Researcher: The target is the damage-inducible protein DinB from Bacteroidota: MSPPVGENAYFQHVCQPVFNSAPFMDITIVIRQYAEYDRWASTRIADRLAREPDGLLDTPLQSSFPSLRATLMHVRNAHAAWFQRMSGIPQQWPAEPSDELGTFLKHVNVMCGYATTLPLEALMGDATYTDLKGNAHTTPRWQPLMHCFNHGSYHRGQIVSMMRQLGLDDIPATDLVVYQRLLKKGGA

The starting design is a 66-residue minibinder: MRRKSREERDREDDESFEKQIRALEKVIKKNKTKKGGGKLPISEKALEAALRAMKDDKAWRRRRRR

Predicted starting complex, target first:
């Protein structure tokens, strides 16, 4: 004989009153931490690269994009496009005519400011946007935000590999867990 | 036909980003105007935080050029 249909109802009755008495933990904390991590990791990488001659960024390398600059500008443009989609300002690709290194952190900082200030209702609510091909999408806002930061991490792995191929030393650690350990010690 | 100078390129970059700032200011203003006839958008504070980051980065860009 199968279990009674009411087992889910029993769990809901028993669990819900207890949760109201505990500190509320929700996806706002997760998205805020991921956004702050993205800014922290991006800043460490950009600061290290700023110590090098600017022309190093253009050295041809084999990866998804042909140089450090091309990879950084791709991440910049993606950050900007996601902010433009979420904020309702006109989409623009590339994000700016310039490909100067500093424009990378500018758009990282814009997205971080946006994402870390969103309330739970906004994160769980639908975002409707049109992609660069003209296709409409509707999805909970936390999903494209998480994608933006995950996309940044994906390419940051490529950037670190490129820095090693160029023989750079003193490459900063940018693992998420390194950031999380710094937060626990009170240092970021 | 003349190649653009560094100063001309920097000015074009500033104008392009300033358009984005003005577009965001317009979105924020439009949302505030609807306040009396509709609900305040729940993202307004986040848009204002992004706008502050845009404006702060202009000063950061000038330091980088050095």
């Amino acid at each position: 004989m199968s279990p009674p249909v009411g087992e889910n109802a029993y769990f809901q009755h028993v669990c819900q009153p207890v949760f109201n008495s505990a500190p509320f933990m929700d996806i706002t904390i997760v998205i805020r931490q991921y956004a702050e991590y993205d800014r922290w990791a991006s800043t460490r990488i950009a600061d290290r690269l700023a110590r090098e001659p600017d022309g190093l960024l253009d050295t041809p390398l084999q990866s998804s994009f042909p140089s450090l600059r091309a990879t950084l500008m791709h991440v910049r443009n993606a950050h900007a496009a996601w902010f433009q989609r979420m904020s309702g300002i006109p989409q623009q690709w590339p994000a700016e005519p310039s490909d100067e290194l500093g424009t990378f952190l500018k758009h990282v900082n814009v997205m971080c400011g946006y994402a870390t200030t969103l309330p739970l209702e906004a994160l769980m609510g639908d975002a409707t946007y049109t992609d660069l091909k003209g296709n409409a999408h509707t999805t909970p806002r936390w999903q494209p935000l998480m994608h933006c930061f995950n996309h940044g991490s994906y390419h940051r792995g490529q950037i670190v590999s490129m820095m090693r191929q160029l023989g750079l030393d003193d490459i900063p650690a940018t693992d998420l867990v390194v950031y999380q350990r710094l937060l626990k010690k009170g240092g970021a | 036909m003349r190649r653009k100078s560094r100063e001309e390129r920097d000015r074009e970059d500033d104008e392009s980003f300033e358009k984005q700032i003005r577009a965001l200011e317009k979105v924020i203003k439009k949302n505030k105007t609807k306040k009396g006839g509709g609900k305040l958008p729940i993202s307004e504070k986040a848009l204002e935080a992004a706008l502050r980051a845009m404006k702060d980065d202009k000063a950061w860009r000038r330091r980088r050029r050095r």

Where do they meet?

Modeller: The binder's first helix lies against target Phe83, Ile89 and the loop around Pro97. Its second follows the target helix bearing Lys106, Val110, Tyr114 and Thr117. Structures and outcomes here are all computed rather than measured, with each effect derived by comparing predicted interfaces.

Researcher: Do Phe17Tyr, Leu24Tyr and Ala46Gly together make the binder less effective?

Modeller: No, more effective in the prediction, and this becomes the best design so far. Tyr24 keeps leucine's contacts with target Phe83 and Ile89 and also reaches Val110, plausibly covering more hydrophobic surface. Tyr17 still rests on target Lys106, while Gly46 only grazes the Tyr114 region that alanine packed against. The pose also shifts, so no single substitution gets the credit.

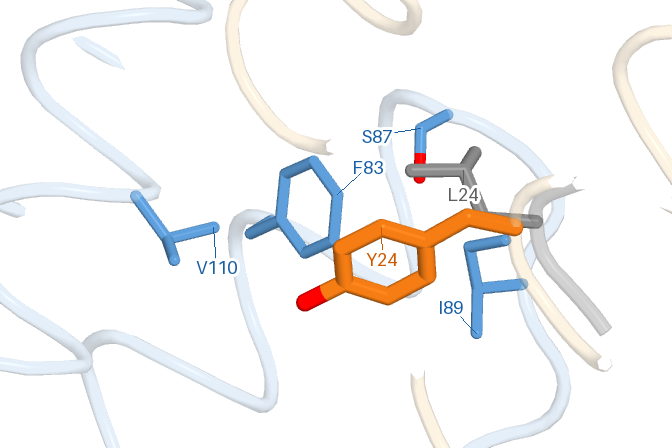
Leu24Tyr beside target Phe83, Ile89 and Val110, with the old side chain gray, the new one orange and target residues blue. Throughout, dashed lines are the polar contacts of just the one model drawn; some don't hold up in repeat predictions, and the text doesn't count them.

Researcher: Assess whether adding Arg9Asn, Ala23Tyr and Met54Tyr damages binding.

Modeller: It does; predicted binding suffers badly, and no reliable complex emerges. Arg9 and Ala23 hardly touched the target, but Met54 lay against its Lys106 and Val110. A rigid ring may not fit where flexible methionine did.

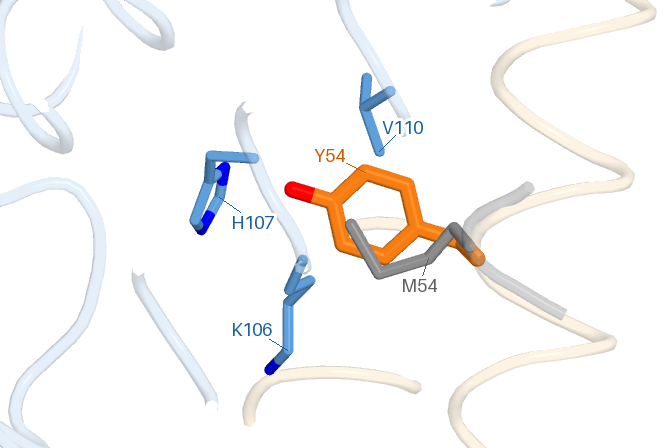
Met54Tyr laid onto the earlier pose, near target Lys106, His107 and Val110.

Researcher: Claim: the Val27Leu, Ile42Leu variant binds better than the best design so far. Agree or disagree?

Modeller: Disagree; it is predicted to be far worse, with no convincing placement. Val27 touched target Ile89, and Ile42 touched Glu121 and Ala122. Both stay hydrophobic, so side-chain shape may matter.

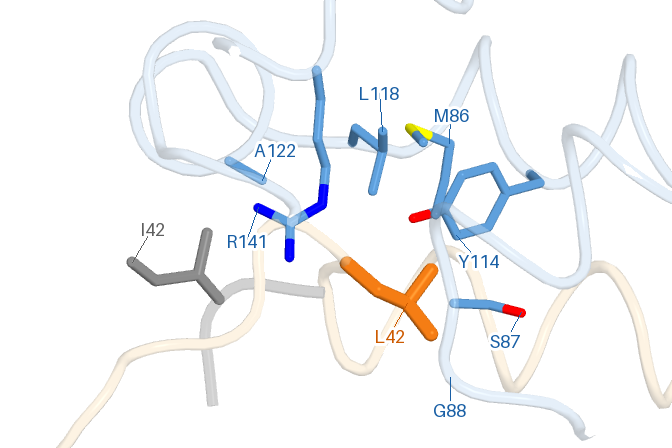
Ile42Leu laid onto the earlier pose, near target Leu118, Ala122 and Arg141.

Researcher: Say we introduce Lys19Gln and Tyr24Val. Gain, loss or no real change?

Modeller: A large predicted loss, leaving the pose uncertain. Lys19 hydrogen-bonded to target Gln92, and valine is probably too short to span Phe83, Ile89 and Val110 as tyrosine did.

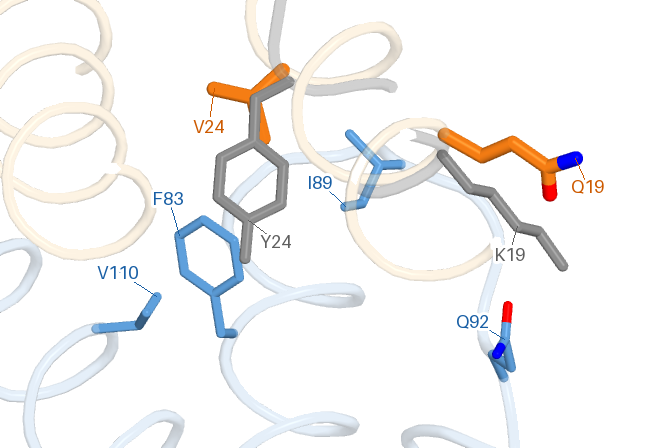
Tyr24Val and Lys19Gln with target Phe83, Ile89, Gln92 and Val110.

Researcher: Should the combination of Arg9Met, Tyr17Phe and Ala50Tyr be avoided?

Modeller: Yes, modelled binding drops steeply and no pose is trustworthy. Position 17 loses only a hydroxyl, and Arg9 was peripheral. Ala50 sat against target Phe83, so crowding by tyrosine is my main suspect.

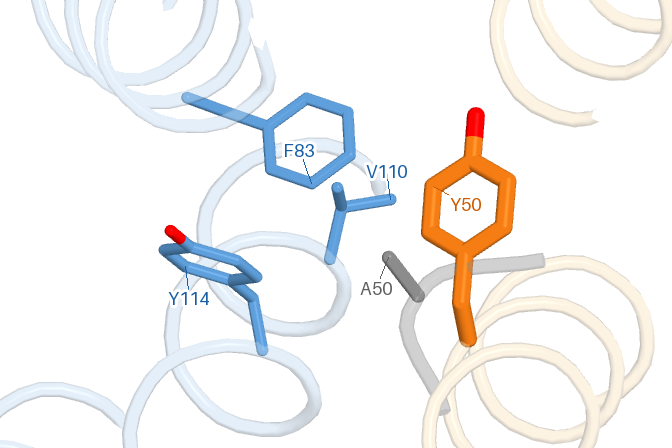
Ala50Tyr among target Phe83, Val110 and Tyr114.

Researcher: Do Val27Gln, Ser43Leu and Ala50Leu weaken the binder?

Modeller: Yes, greatly, by the prediction, which finds no dependable complex. Glutamine brings a polar group to the contact with target Ile89. The leucines add bulk where serine skimmed Leu118 and alanine met Phe83. Any of these could be responsible.

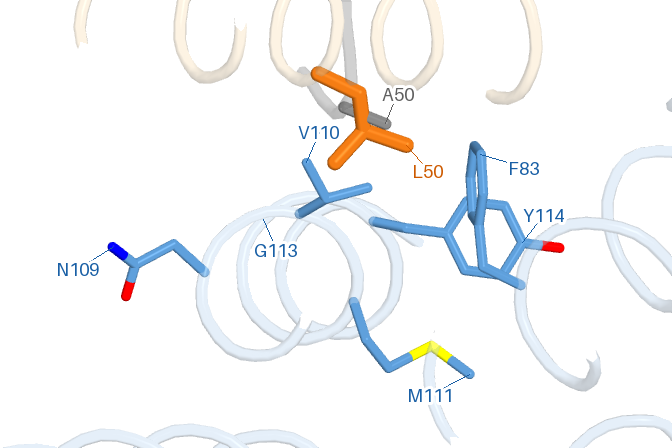
Ala50Leu near target Phe83, Val110 and Tyr114.

Researcher: Assess whether Tyr24Leu, Leu40Pro and Asp57Ser harm binding.

Modeller: They do; predicted binding is far worse. Leu24 holds only target Ile89, losing Phe83 and Val110, and other contacts along the first helix disappear. Ser57 gives up target Lys106 for Val110 and a hydrogen bond to Asn109. Position 40 has no steady contact either way, though proline could reshape the binder's loop.

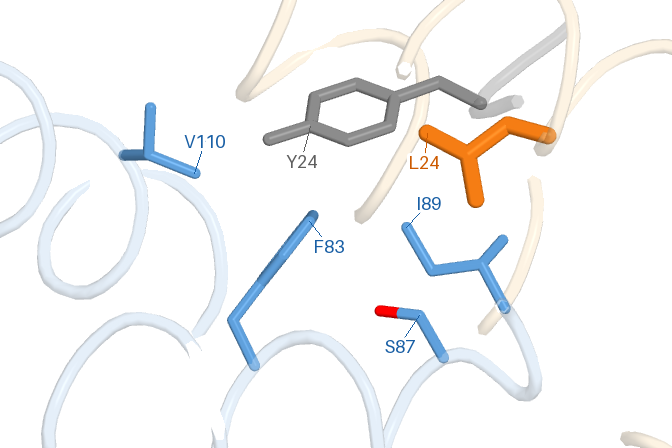
Tyr24Leu beside target Phe83, Ile89 and Val110.

Researcher: Claim: Ile42Tyr with Met54Tyr makes a better binder. Agree?

Modeller: Disagree; it comes out far worse, without a credible predicted pose. Rings replace the aliphatic chains that met target Glu121 and Ala122, and Lys106 and Val110. Tyr54 has now featured in two large losses, though never alone.

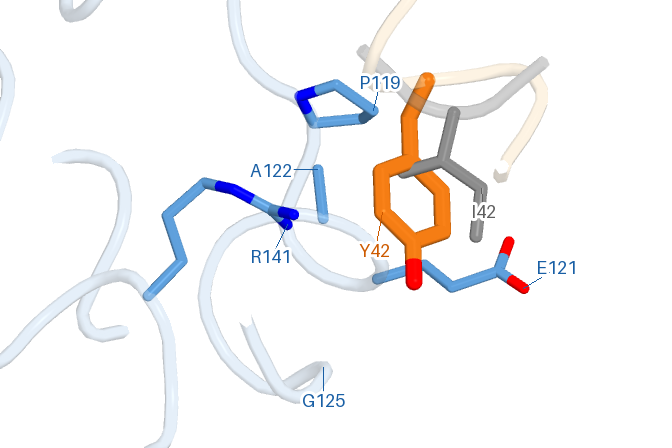
Ile42Tyr near target Glu121, Ala122 and Arg141.

Researcher: Say we make Lys19Arg and Ala53Gln. Gain, loss or neither?

Modeller: A heavy predicted loss, with the binder's position unresolved. Arginine keeps the charge of the lysine that bonded to target Gln92. Ala53 lay directly on target Val110, where a longer, polar glutamine may lack room.

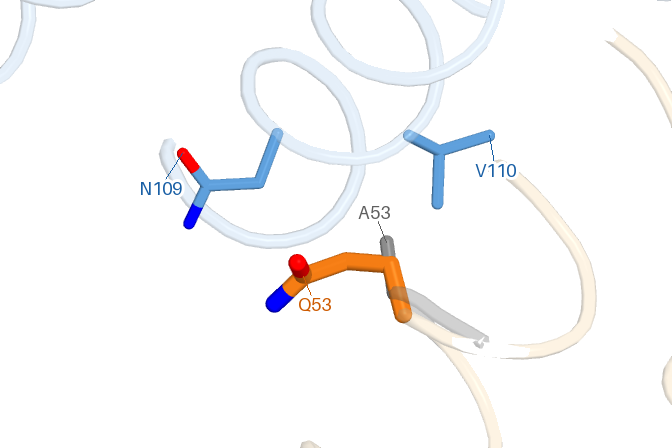
Ala53Gln laid onto the earlier pose, next to target Asn109 and Val110.

Researcher: Should Ser43Thr with Lys45Pro be avoided?

Modeller: No, the pair boosts predicted binding and joins the best design so far. Where serine made only glancing contact, Thr43 packs against target Leu118 and Arg141. Lys45 scarcely reached target Thr117; now the backbone at Pro45 and Gly46 hydrogen-bonds to it. Proline often suits the start of a helix and may steady this one.

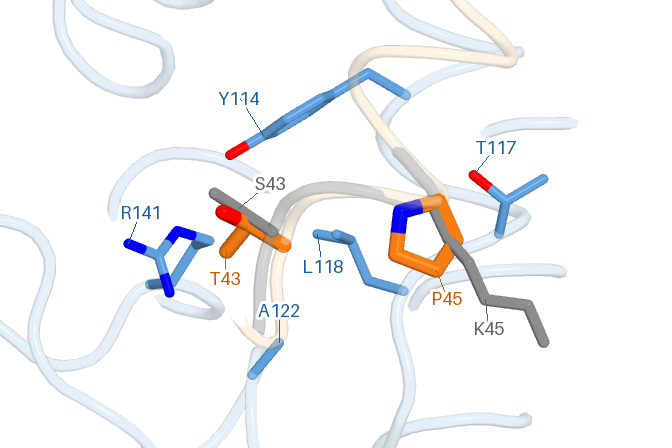
Ser43Thr and Lys45Pro with target Thr117, Leu118 and Arg141.

Researcher: Do Ser5Thr, Gln20Phe and Arg61Phe make it less effective?

Modeller: Yes, much less in the model, which cannot place it reliably. Arg61's salt bridge to target Glu100 is impossible for phenylalanine. Gln20 lightly touched target Glu96, Lys106 and His107, polar neighbours that may disfavor a ring. Ser5 had no steady contact.

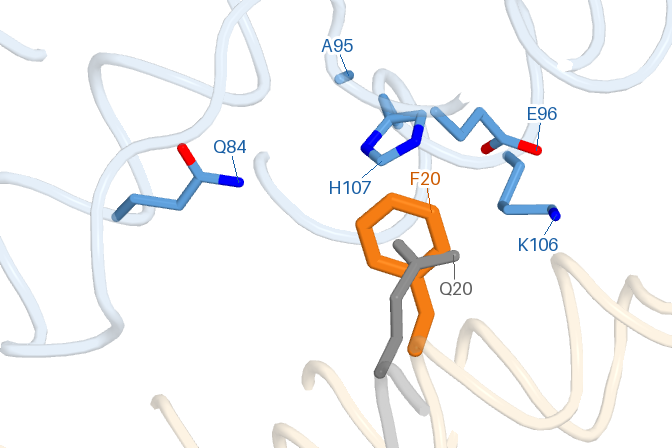
Gln20Phe near target Glu96, Lys106 and His107.

Researcher: Assess whether Ser16Phe, Val27Glu and Ala49Glu damage binding.

Modeller: They do; the predicted loss is severe, with no settled pose. Phenylalanine cannot make Ser16's hydrogen bond to target Glu96. The glutamates bring charge where valine met target Ile89 and alanine met Gly113 and Thr117, which is probably costly.

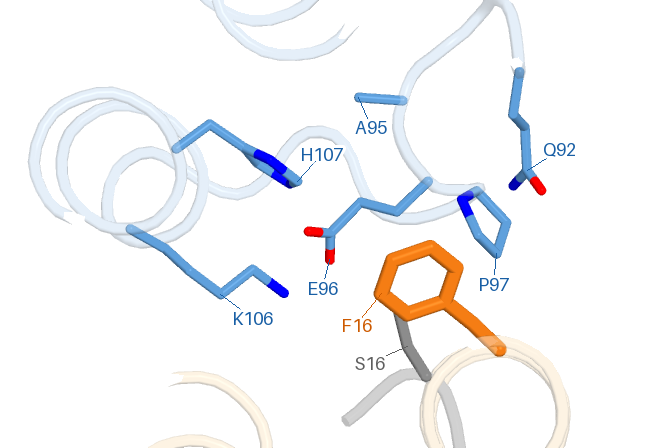
Ser16Phe near target Gln92, Glu96 and Pro97.

Researcher: Claim: Asp13Val, Ala49Gly and Arg64Lys improve on the best design so far. Agree?

Modeller: Agree, predicted binding is better, and all three carry forward. Asp13 sat near the like charge of target Glu100, whereas Val13 packs against it, presumably relieving repulsion. Binder Glu12 also settles onto target Pro97 and Ser98, although some hydrogen bonds are lost elsewhere. Gly49 only brushes Gly113 and Thr117, and position 64 stays out of steady contact.

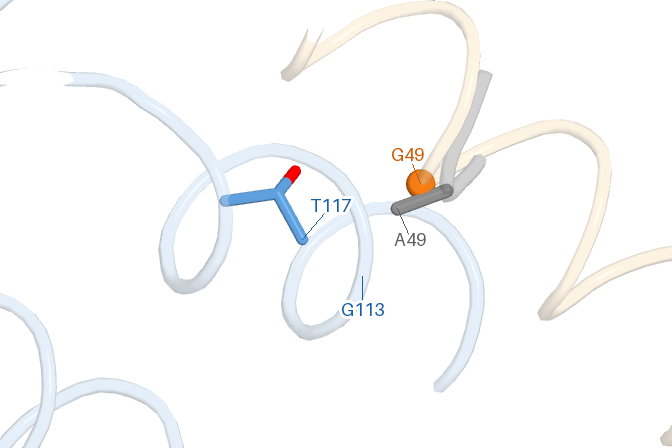
Ala49Gly opposite target Gly113 and Thr117.

Researcher: Say we add Gln20Phe, Tyr24Leu and Asn31Arg. Gain, loss or no real change?

Modeller: A predicted loss. Phe20 gains packing with target Phe83, Ile89, His107 and Val110, and Arg31 newly bonds to Ser87's backbone. But Leu24 loses Val110, and Gln20's hydrogen bonds to target Lys106 and the Ala95 backbone are gone. Those bonds may be worth more than the added packing.

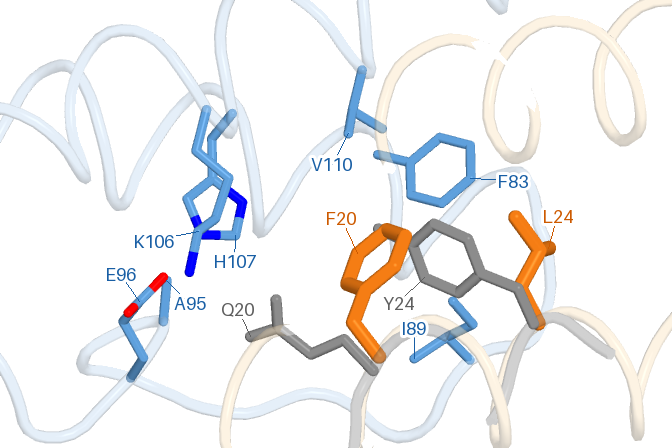
Gln20Phe and Tyr24Leu with target Phe83, Ile89, Ala95, Lys106 and Val110.

Researcher: Should Glu12Met, Ala50Leu and Ala53Phe together be avoided?

Modeller: Yes, predicted binding falls sharply and no clear pose remains. Glu12 rested on target Pro97 and Ser98. Ala50 met Phe83 and Tyr114, and Ala53 skimmed Val110 and Gly113, so enlarging both alanines probably pushes the helices apart.

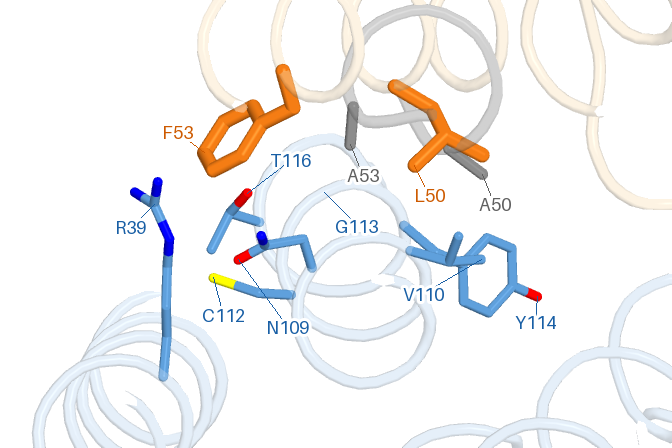
Ala50Leu and Ala53Phe against target Val110, Gly113 and Tyr114.

Researcher: Do Tyr24Leu and Asp57Ser reduce its effectiveness?

Modeller: No; it is predicted to be about equally effective, and the best design so far stands. Leu24 keeps target Phe83 and Ile89 but not Val110. Ser57 keeps Lys106 but loses the hydrogen bond to Asn109. This pair fared much worse alongside Leu40Pro, which casts suspicion on that proline, although the parent design also differed.

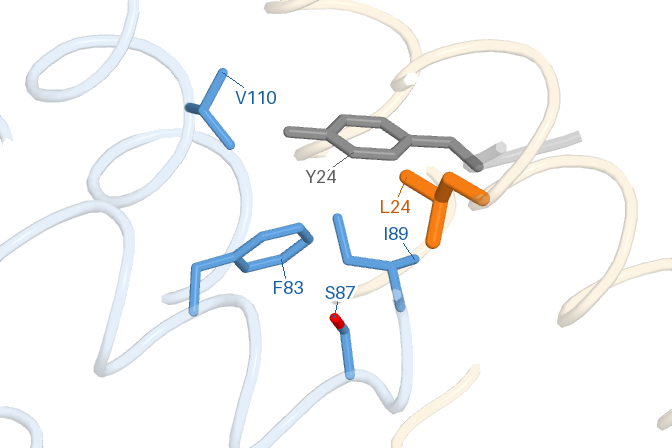
Tyr24Leu with target Phe83, Ser87, Ile89 and Val110.

Researcher: Assess whether Gln20Lys, Ala53Val and Asp57Tyr damage binding.

Modeller: They do; modelled binding suffers greatly. Lys20 loses both of glutamine's hydrogen bonds and lies against target Lys106, another positive charge. Val53 presses on Asn109 and Gly113, while Tyr57 leaves Lys106 and Asn109 and merely grazes Gly102. Repulsion and crowding may both contribute.

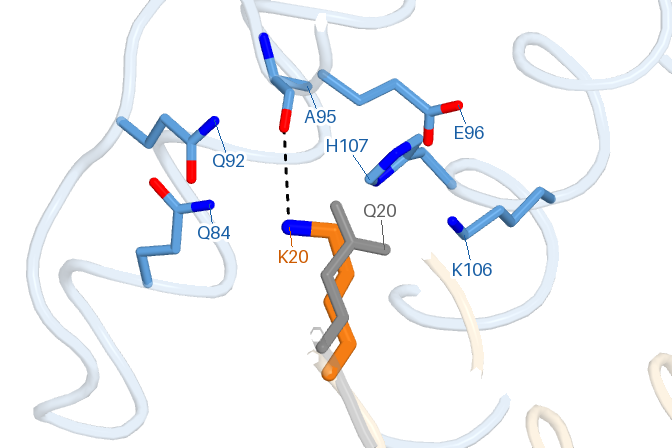
Gln20Lys near target Ala95, Glu96 and Lys106.

Researcher: Which design comes out best overall?

Modeller: The one combining Phe17Tyr, Leu24Tyr, Ala46Gly, Ser43Thr, Lys45Pro, Asp13Val, Ala49Gly and Arg64Lys. It has a confident modelled interface and is predicted to bind far better than the start: MRRKSREERDREVDESYEKQIRAYEKVIKKNKTKKGGGKLPITEPGLEGALRAMKDDKAWRRRKRR

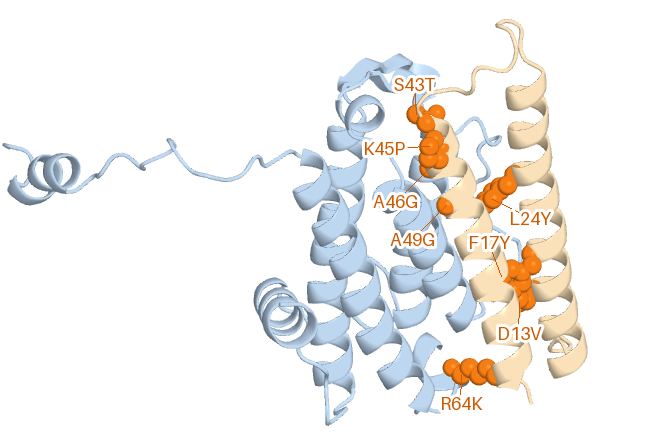
The final complex, with the target pale blue, the binder pale orange and side chains that differ from the start as orange spheres.

Researcher: What does this target want from a binder?

Modeller: The predictions favor hydrophobic cover for target Phe83, Ile89 and Val110, supplied by binder Tyr24, Val27, Leu47 and Met54, with leucine at 24 tolerable in one setting. They favor small residues at binder 46, 49, 50 and 53, facing the target helix around Gly113. At one end, binder Ile42, Thr43 and Pro45 fit the stretch from target Thr117 to Ala122. At the other, they favor hydrogen-bonding Gln20 by target Ala95 and Lys106, and uncharged Val13 by Glu100.

They disfavor enlarging binder 50 or 53, tyrosine at 54, polar residues at 27, and phenylalanine or lysine at 20. Since the substitutions always came in groups, each of these preferences is an inference.